Side-chain choices for a minibinder against an MnmC-like methyltransferase

How does a small helical protein grip a surface where charged groups, histidines and oily side chains lie close together? Covering a polar group strips away its water, so a binder must balance close packing against the need to supply new polar partners. The target here is an MnmC-like methyltransferase domain-containing protein from Rikenellaceae, and the binder has 68 residues.

Target sequence: MNFSEDPINPFIEPDGLIEPEIEPTDDGSQTLRHPLFGETYHSVRGAEGEARHVYIDAGFHYILEANDRFRAKAGNGADRKTTSVAALRIFEMGFGSGLNAWLTARAAAGTGRRVEYIALEHYPVAMGTVQGLGYAADPLFVALHQAPWNEAVPATESFSLKKVAASLLNYRFDTTFDLVYFDAFAPDAQPELWTREVFAKLFAALHSEGVLVTYSAKGMVKENLRAAGFEVHRLPGALGKHHMLRAVKR

Starting binder sequence: MTEKDKKREASLIFKLDSLFGSLYLIAKFAKDQATDDEERRDAKEGYEEKYREFMAALAKLEEVQAKR

The two are predicted to dock like this:
């Protein structure tokens, strides 16, 4: 049965957007709940805490430290074309509330590294909902949402954002990345995004030593990442979860 | 301190705050949820990684703050 013919699923989204609802979380921050999938965008036990732990600390900070070690080794003249202002390129599956992008832009400030951030989103959040989030007190958070879709914009001196309104299933990568934030809805809600085939597509889009981080450590996710060629590391998860995954392309 | 130094200081404080949160989460997992040797090893390795990052960022913050 295709979605357009399912009479018991009134939230089928053939060509429309379903507006998510703001929900408080246990650390005092906010997340969004998608009415169609019944899932929150981040943990109800701490949306900001989860984003910081999984994506910022295990991903962004990790890859910056790894890049600094590589640059230190190459500093004896081994690769002069990468010596200066090579941007750190990040791909996010699931722009969502914009929380990961916003935290990444803030984390990048003052580091001396430029970030080129591409975020894919199939279900964009309306500005009215964005302005209801406490994060919207920061003009940068609002500006990330005001940025036009499908166009790279310099959101700060250190951070450019390109939001792409598309499904990952149909998306074709035209550049490579250092880091992937894989923040799709849970495997039970969107199993089609957590397949070997999707992860192989992401694997191909990563540089050697590139990294993917995700909140889900379900066995099938781990196995599909390995089948796509990743070396998979199980790390402690955010509050209320046992594990998260960091996957490395060697 | 220059404006560049102030931005770097703010960035390091942001990083330290984030890493402290990760250290707390890993320690809490190890205390309350880890049930076998593999999970305890994963938690120990994760804690050590975050601790090294935290101490390195703290040292950089001290260097920036020493510029008066």
């Amino acid at each position: 049965m295709n979605f357009s013919e399912d009479p018991i699923n009134p939230f089928i989204e053939p060509d429309g957007l379903i507006e998510p609802e703001i929900e408080p979380t246990d650390d005092g921050s906010q997340t969004l709940r998608h009415p169609l999938f019944g899932e929150t965008y981040h943990s109800v036990r701490g949306a900001e805490g989860e984003a910081r732990h999984v994506y910022i600390d295990a991903g962004f900070h990790y890859i910056l430290e790894a890049n600094d070690r590589f640059r230190a080794k190459a500093g004896n003249g081994a690769d002069r074309k990468t010596t200066s202002v090579a941007a750190l390129r990040i791909f996010e599956m699931g722009f969502g509330s914009g929380l990961n992008a916003w935290l990444t832009a803030r984390a990048a400030a003052g580091t001396g590294r430029r970030v080129e951030y591409i975020a894919l989103e199939h279900y964009p959040v309306a500005m009215g909902t964005v302005q209801g989030l406490g994060y919207a007190a920061d003009p940068l958070f609002v500006a990330l949402h005001q940025a036009p879709w499908n166009e790279a914009v310099p959101a700060t001196e250190s951070f450019s954002l390109k939001k792409v309104a598309a499904s990952l299933l149909n998306y074709r990568f035209d550049t490579t990345f250092d880091l992937v934030y894989f923040d799709a809805f849970a495997p039970d809600a969107q199993p089609e995004l957590w397949t070997r085939e999707v992860f192989a597509k992401l694997f191909a889009a990563l540089h050697s030593e590139g990294v993917l981080v995700t909140y889900s450590a379900k066995g099938m996710v781990k196995e599909n990442l390995r089948a796509a060629g990743f070396e998979v590391h199980r790390l402690p998860g955010a509050l209320g979860k046992h594990h998260m995954l960091r996957a490395v392309k060697r | 301190m220059t404006e560049k130094d102030k931005k770097r200081e703010a960035s390091l404080i942001f990083k330290l705050d984030s890493l402290f949160g990760s250290l707390y989460l890993i320690a809490k997992f190890a205390k309350d949820q880890a049930t076998d040797d593999e999970e305890r090893r994963d938690a120990k390795e994760g804690y050590e990684e975050k601790y090294r990052e935290f101490m390195a960022a703290l040292a950089k913050l001290e260097e920036v703050q020493a510029k008066r």

All structures and binding effects described here are computed, and none is measured. Each candidate makes one replacement in the working design, the best binder so far, and is compared with it.

What does Y24->K do in the binder's first helix, where the tyrosine has no lasting contact with the target? Predicted affinity stays about level, and the starting design is kept. The lysine finds no partner either, which fits a position that contributes little in this pose.

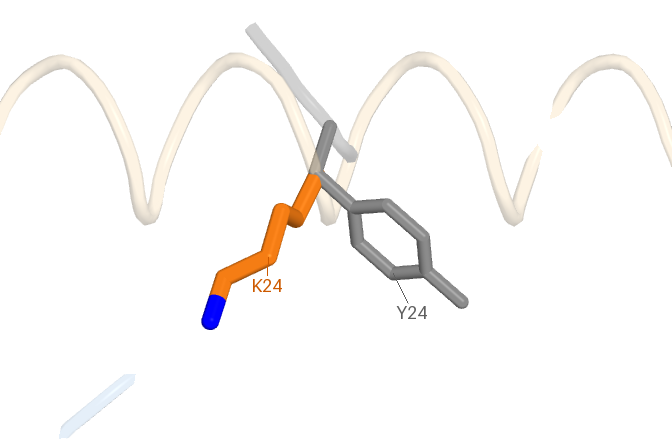
Y24->K, with the old side chain gray and the new one orange; target residues, blue in close-ups, are too distant to appear here. The close-ups each come from a single predicted structure, whose polar contacts are dashed; the description keeps to bonds found in a majority of the models.

What follows from E49->P in the second helix, where the glutamate rests against target Y62 and forms a salt bridge with target R246? The candidate is predicted to bind worse and is set aside. It has no reliable pose. Proline removes the charge and tends to disrupt helices, and either effect could matter.

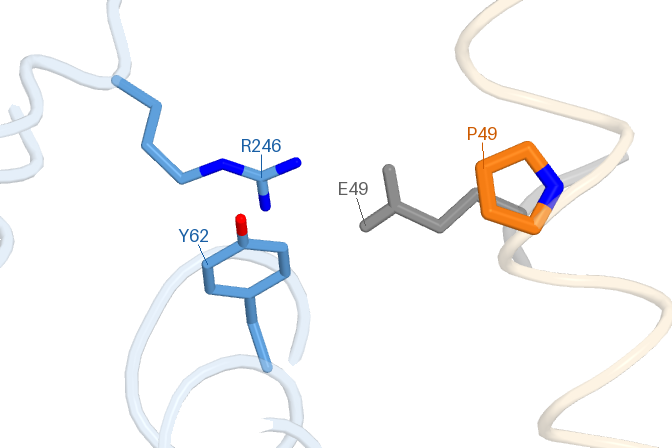
E49->P laid onto the earlier pose, with target Y62 and R246.

How does F29->D fare, given that this first-helix ring lies against target H242? It scores below the working design and is dropped. Its placement is uncertain, but a short, charged aspartate is probably a poor substitute for a broad nonpolar face.

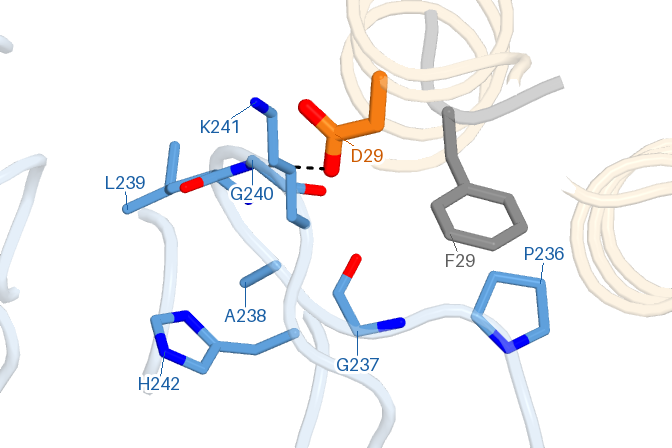
F29->D beside the target stretch from P236 to H242.

What about S18->H, at a first-helix serine that hydrogen-bonds to target D57? Predicted affinity falls, so serine stays. No dependable pose emerges. Histidine can also form hydrogen bonds, but its ring may not fit where a small hydroxyl does.

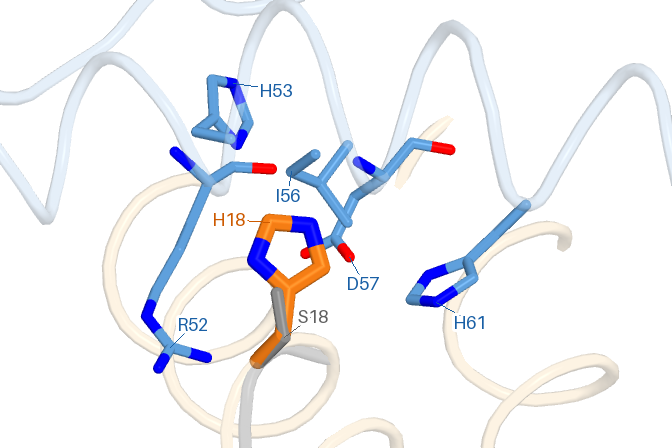
S18->H laid onto the earlier pose, near target H53, D57 and H61.

What comes of E53->M, where the second-helix glutamate only grazes target D57, H61, Y62 and E65? Predicted affinity rises sharply, and this becomes the working design. Methionine settles against target H61 and E65. Binder D17 also gains contacts with target Y41 and H42, while binder K15 loses its salt bridge to target E65. The likely benefit is that a flexible, neutral chain packs where an acid faced other acids.

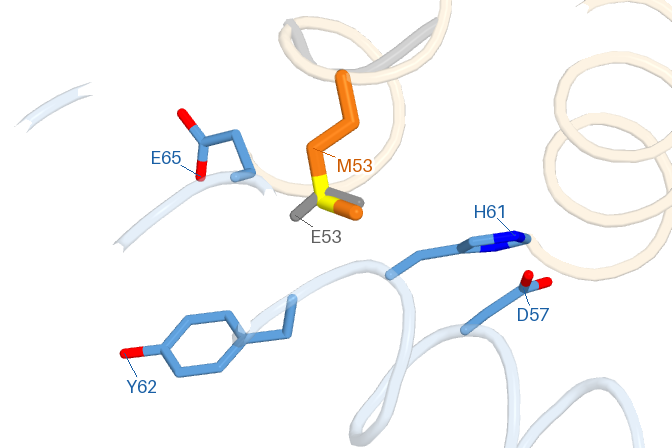
E53->M with the old binder laid onto the new pose, among target D57, H61, Y62 and E65.

How does Q33->L affect a first-helix position that just brushes target K241 and H242? The candidate is expected to be a stronger binder, and L33 joins M53 in the working design. Leucine lies against target G240 and H242, although binder K31 loses contact with target L17. A nonpolar chain probably covers this loop at less cost than an amide that must shed water.

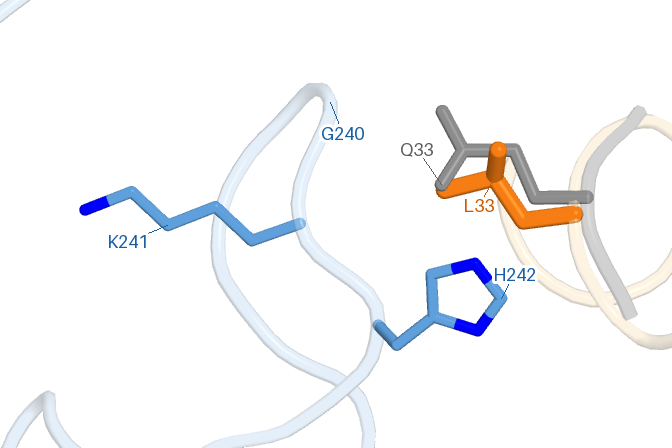
Q33->L with target G240, K241 and H242.

What happens with K50->F, whose second-helix lysine touches target D57 but sits near the like charge of target R246? It underperforms badly in silico and is not kept. The complex cannot be placed with confidence. Lysine's charge beside the target aspartate may outweigh any repulsion, or the rigid ring may simply not fit.

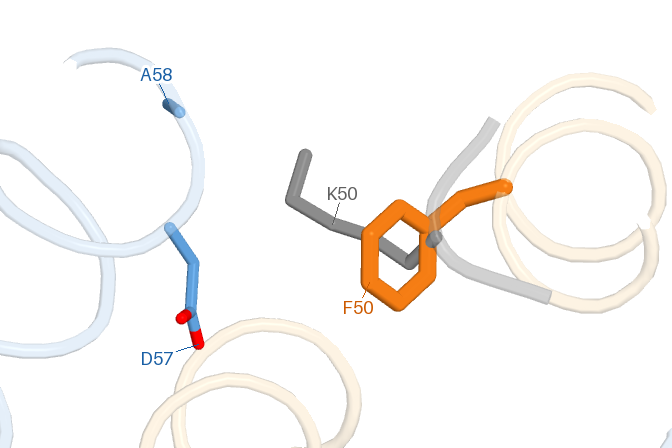
K50->F laid onto the earlier pose, with target D57 and A58.

What does Y24->K do in the present working design, where the tyrosine now rests on target P20, L32 and V44? Predicted affinity falls, and tyrosine is retained. Lysine makes no lasting contact, and binder D17 loses contacts with target Y41 and H42. The replacement that was neutral earlier probably costs something now because the ring has a nonpolar patch to cover.

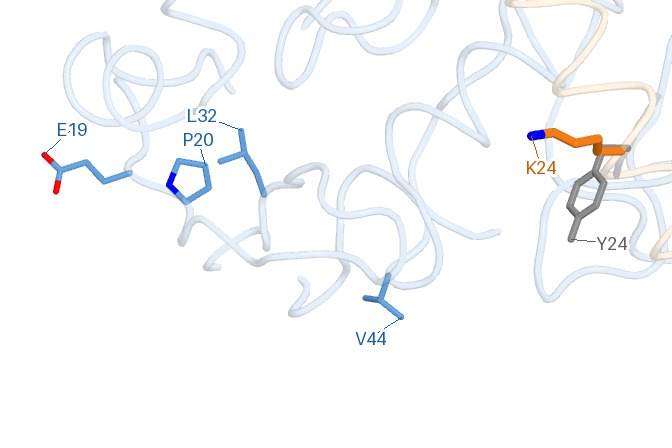
Y24->K with target E19, P20, L32 and V44.

Does K44->A matter, at a second-helix lysine that leans on target F11? The candidate scores about even with the working design, which stays as it is. Alanine only skims target I8. Elsewhere, binder A30 loses its packing while binder L16 gains some, so the changes may offset each other.

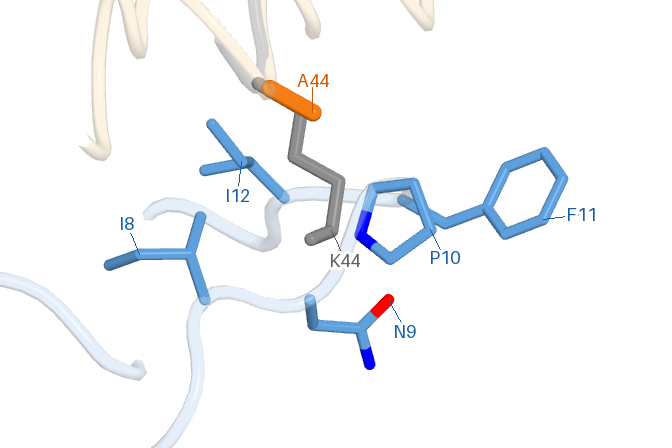
K44->A beside target I8 through I12.

What is the effect of Y47->F, where the second-helix tyrosine nestles among target F3, D6 and I8 through F11 and hydrogen-bonds to that aspartate? It is expected to be a weaker binder and is passed over. Phenylalanine holds no persistent contact, and binder D17 loses contacts too. Since only the hydroxyl is removed, its bond plausibly keeps the target's N-terminal loop around the ring.

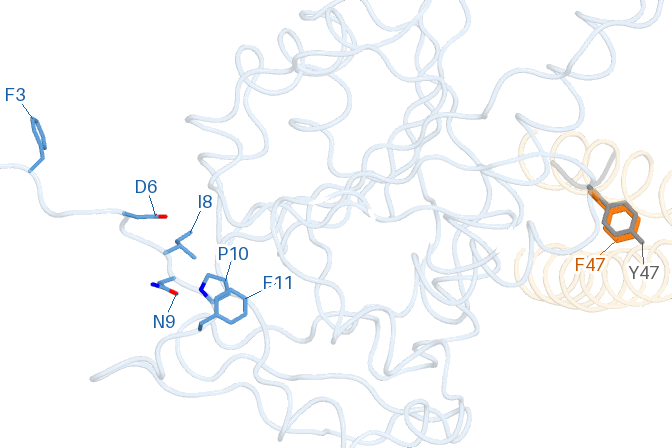
Y47->F with target F3, D6 and I8 through F11.

And Y51->W, one turn along, where tyrosine hydrogen-bonds to the backbone of target M1, N2 and F3 and also touches target D6? Predicted affinity is essentially unchanged, and tyrosine stays. Tryptophan lies against target D6 and P7, and binder Y47 gains a bond to the backbone of target I8. These contacts may compensate for those lost.

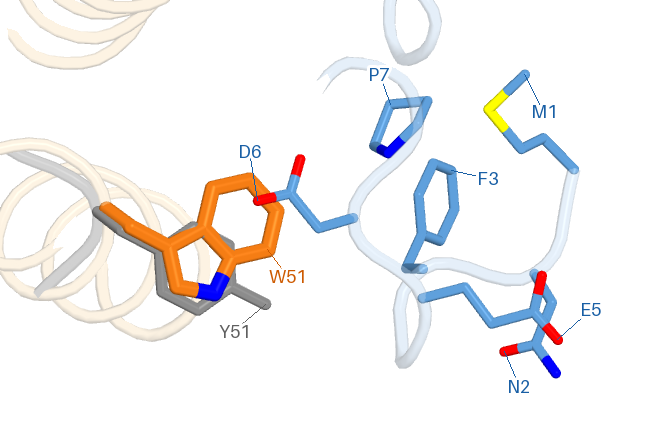
Y51->W with target M1, N2, F3, D6 and P7.

How does S22->W turn out, at a first-helix serine that hydrogen-bonds to target H53 and D57? It scores far below the working design and is discarded. No trustworthy pose is found. Tryptophan probably crowds a tight polar site while forfeiting the hydroxyl's bonds.

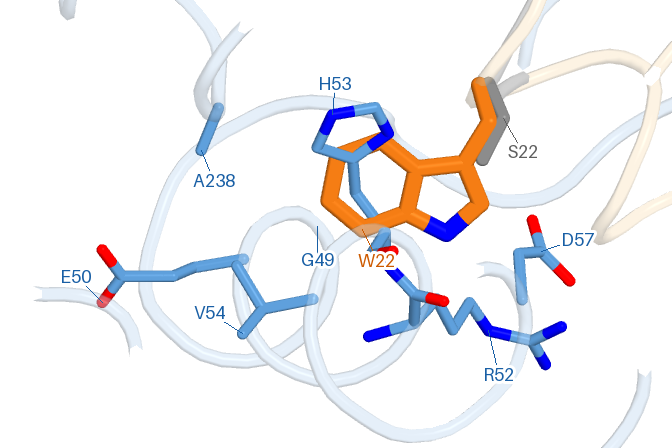
S22->W laid onto the earlier pose, near target H53, V54 and D57.

What does K44->M make of the lysine's contact with target F11? The candidate is predicted to bind much worse, so lysine remains. Methionine has no stable partner, and binder D17 loses contacts with target Y41 and H42. Alanine was tolerated here, so loss of charge alone is an unlikely cause, and the contacts do not explain the size of the drop.

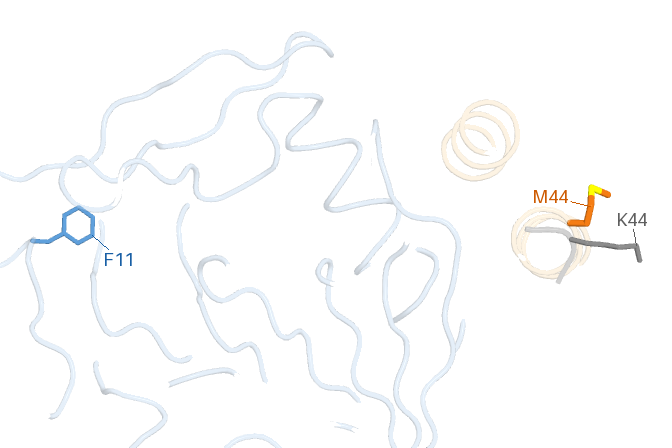
K44->M with target F11.

What about S11->I, where the first-helix serine bonds to the backbone of target A109 and sits against target G110? Predicted affinity falls steeply, and the replacement is left out. The pose is unresolved. Isoleucine's side chain cannot make that bond, and its branching may crowd the loop.

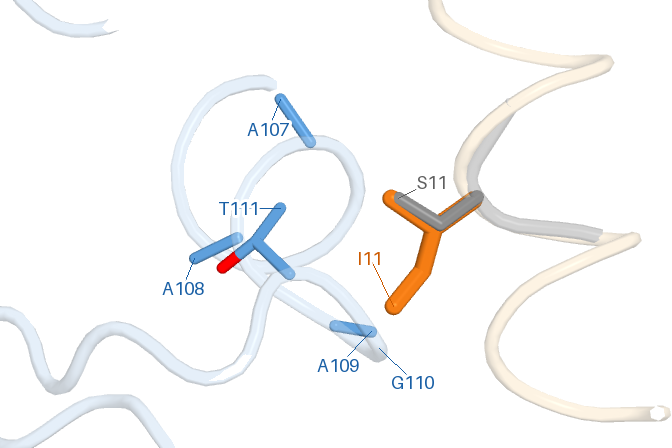
S11->I laid onto the earlier pose, beside target A107 through T111.

How does E49->A fare at the glutamate that meets target Y62 and R246? It is expected to be a far weaker binder, and glutamate stays. There is no reliable pose to inspect. Because alanine suits helices, the result points to the lost salt bridge and packing, which proline also removed.

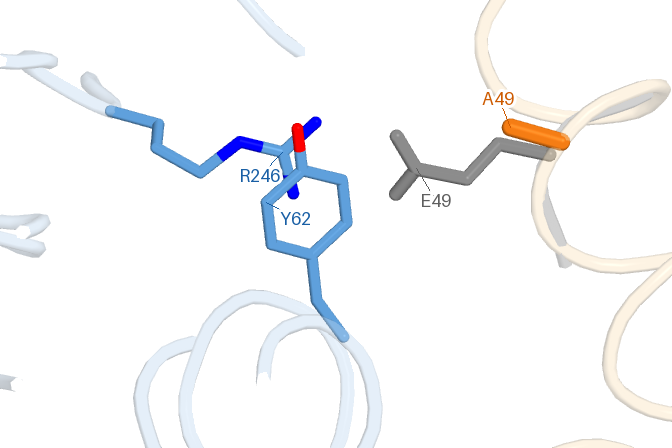
E49->A laid onto the earlier pose, with target Y62 and R246.

What does S11->R do at the serine beside target A109 and G110? It underperforms heavily in silico and is not adopted. Arginine finds no steady partner and the binder shifts, its F14 leaving target R52 and R106 for target A186. Together with the isoleucine result, this suggests a need for a small hydrogen-bonding residue.

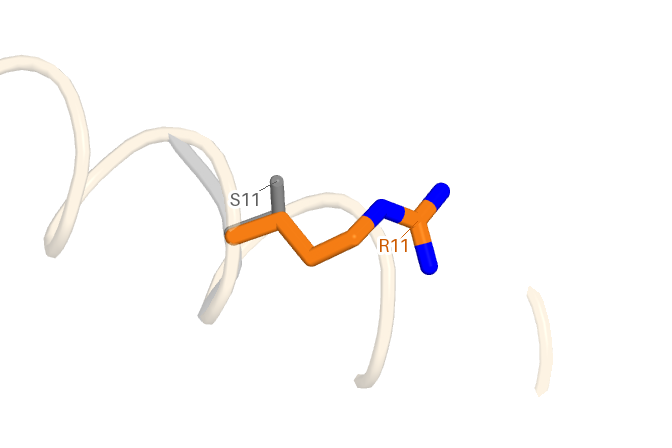
S11->R with the old binder laid onto the new pose and no target residue near enough to draw.

What follows from E39->Q, where the second-helix glutamate hydrogen-bonds to target H242 and touches target H243? The candidate scores far below the working design, which is retained. Glutamine keeps neither contact, and binder F20 loses its packing against target I8 and Y41. The two side chains are similar in size, so the negative charge probably matters beside these histidines.

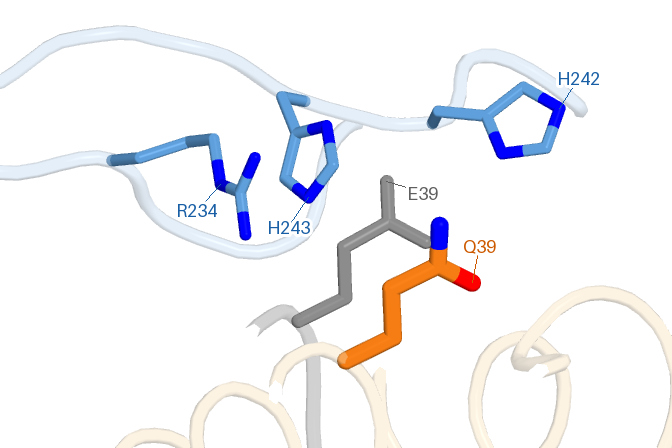
E39->Q with target R234, H242 and H243.

Which design ranks highest overall? It carries E53->M + Q33->L, has a confidently modelled interface, and is predicted to bind far better than the start.

Its sequence: MTEKDKKREASLIFKLDSLFGSLYLIAKFAKDLATDDEERRDAKEGYEEKYRMFMAALAKLEEVQAKR

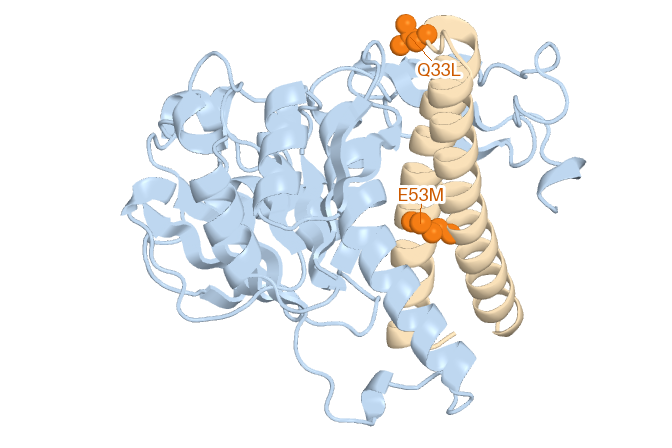
The whole final complex, with the target pale blue, the binder pale orange, and binder M53 and L33 as orange spheres.

What, then, does this target want from a binder? The predictions favor small hydroxyl groups along the first helix: binder S11 against the backbone of target A109, and binder S18 and S22 at target D57. They favor nonpolar packing from binder M53 near target H61 and E65, and from binder F29 and L33 at target H242. Tyrosine suits binder position 24, over a nonpolar patch, and position 47, where its hydroxyl reaches target D6. Charged residues are preferred at binder E39, E49 and K50, facing target H242, R246 and D57 respectively.

The predictions disfavor enlarging those serines, neutralizing those charges, or replacing packed rings with charged chains. Binder position 51 accepts tryptophan and position 44 accepts alanine but not methionine, so added nonpolar surface is no general route to better predicted binding.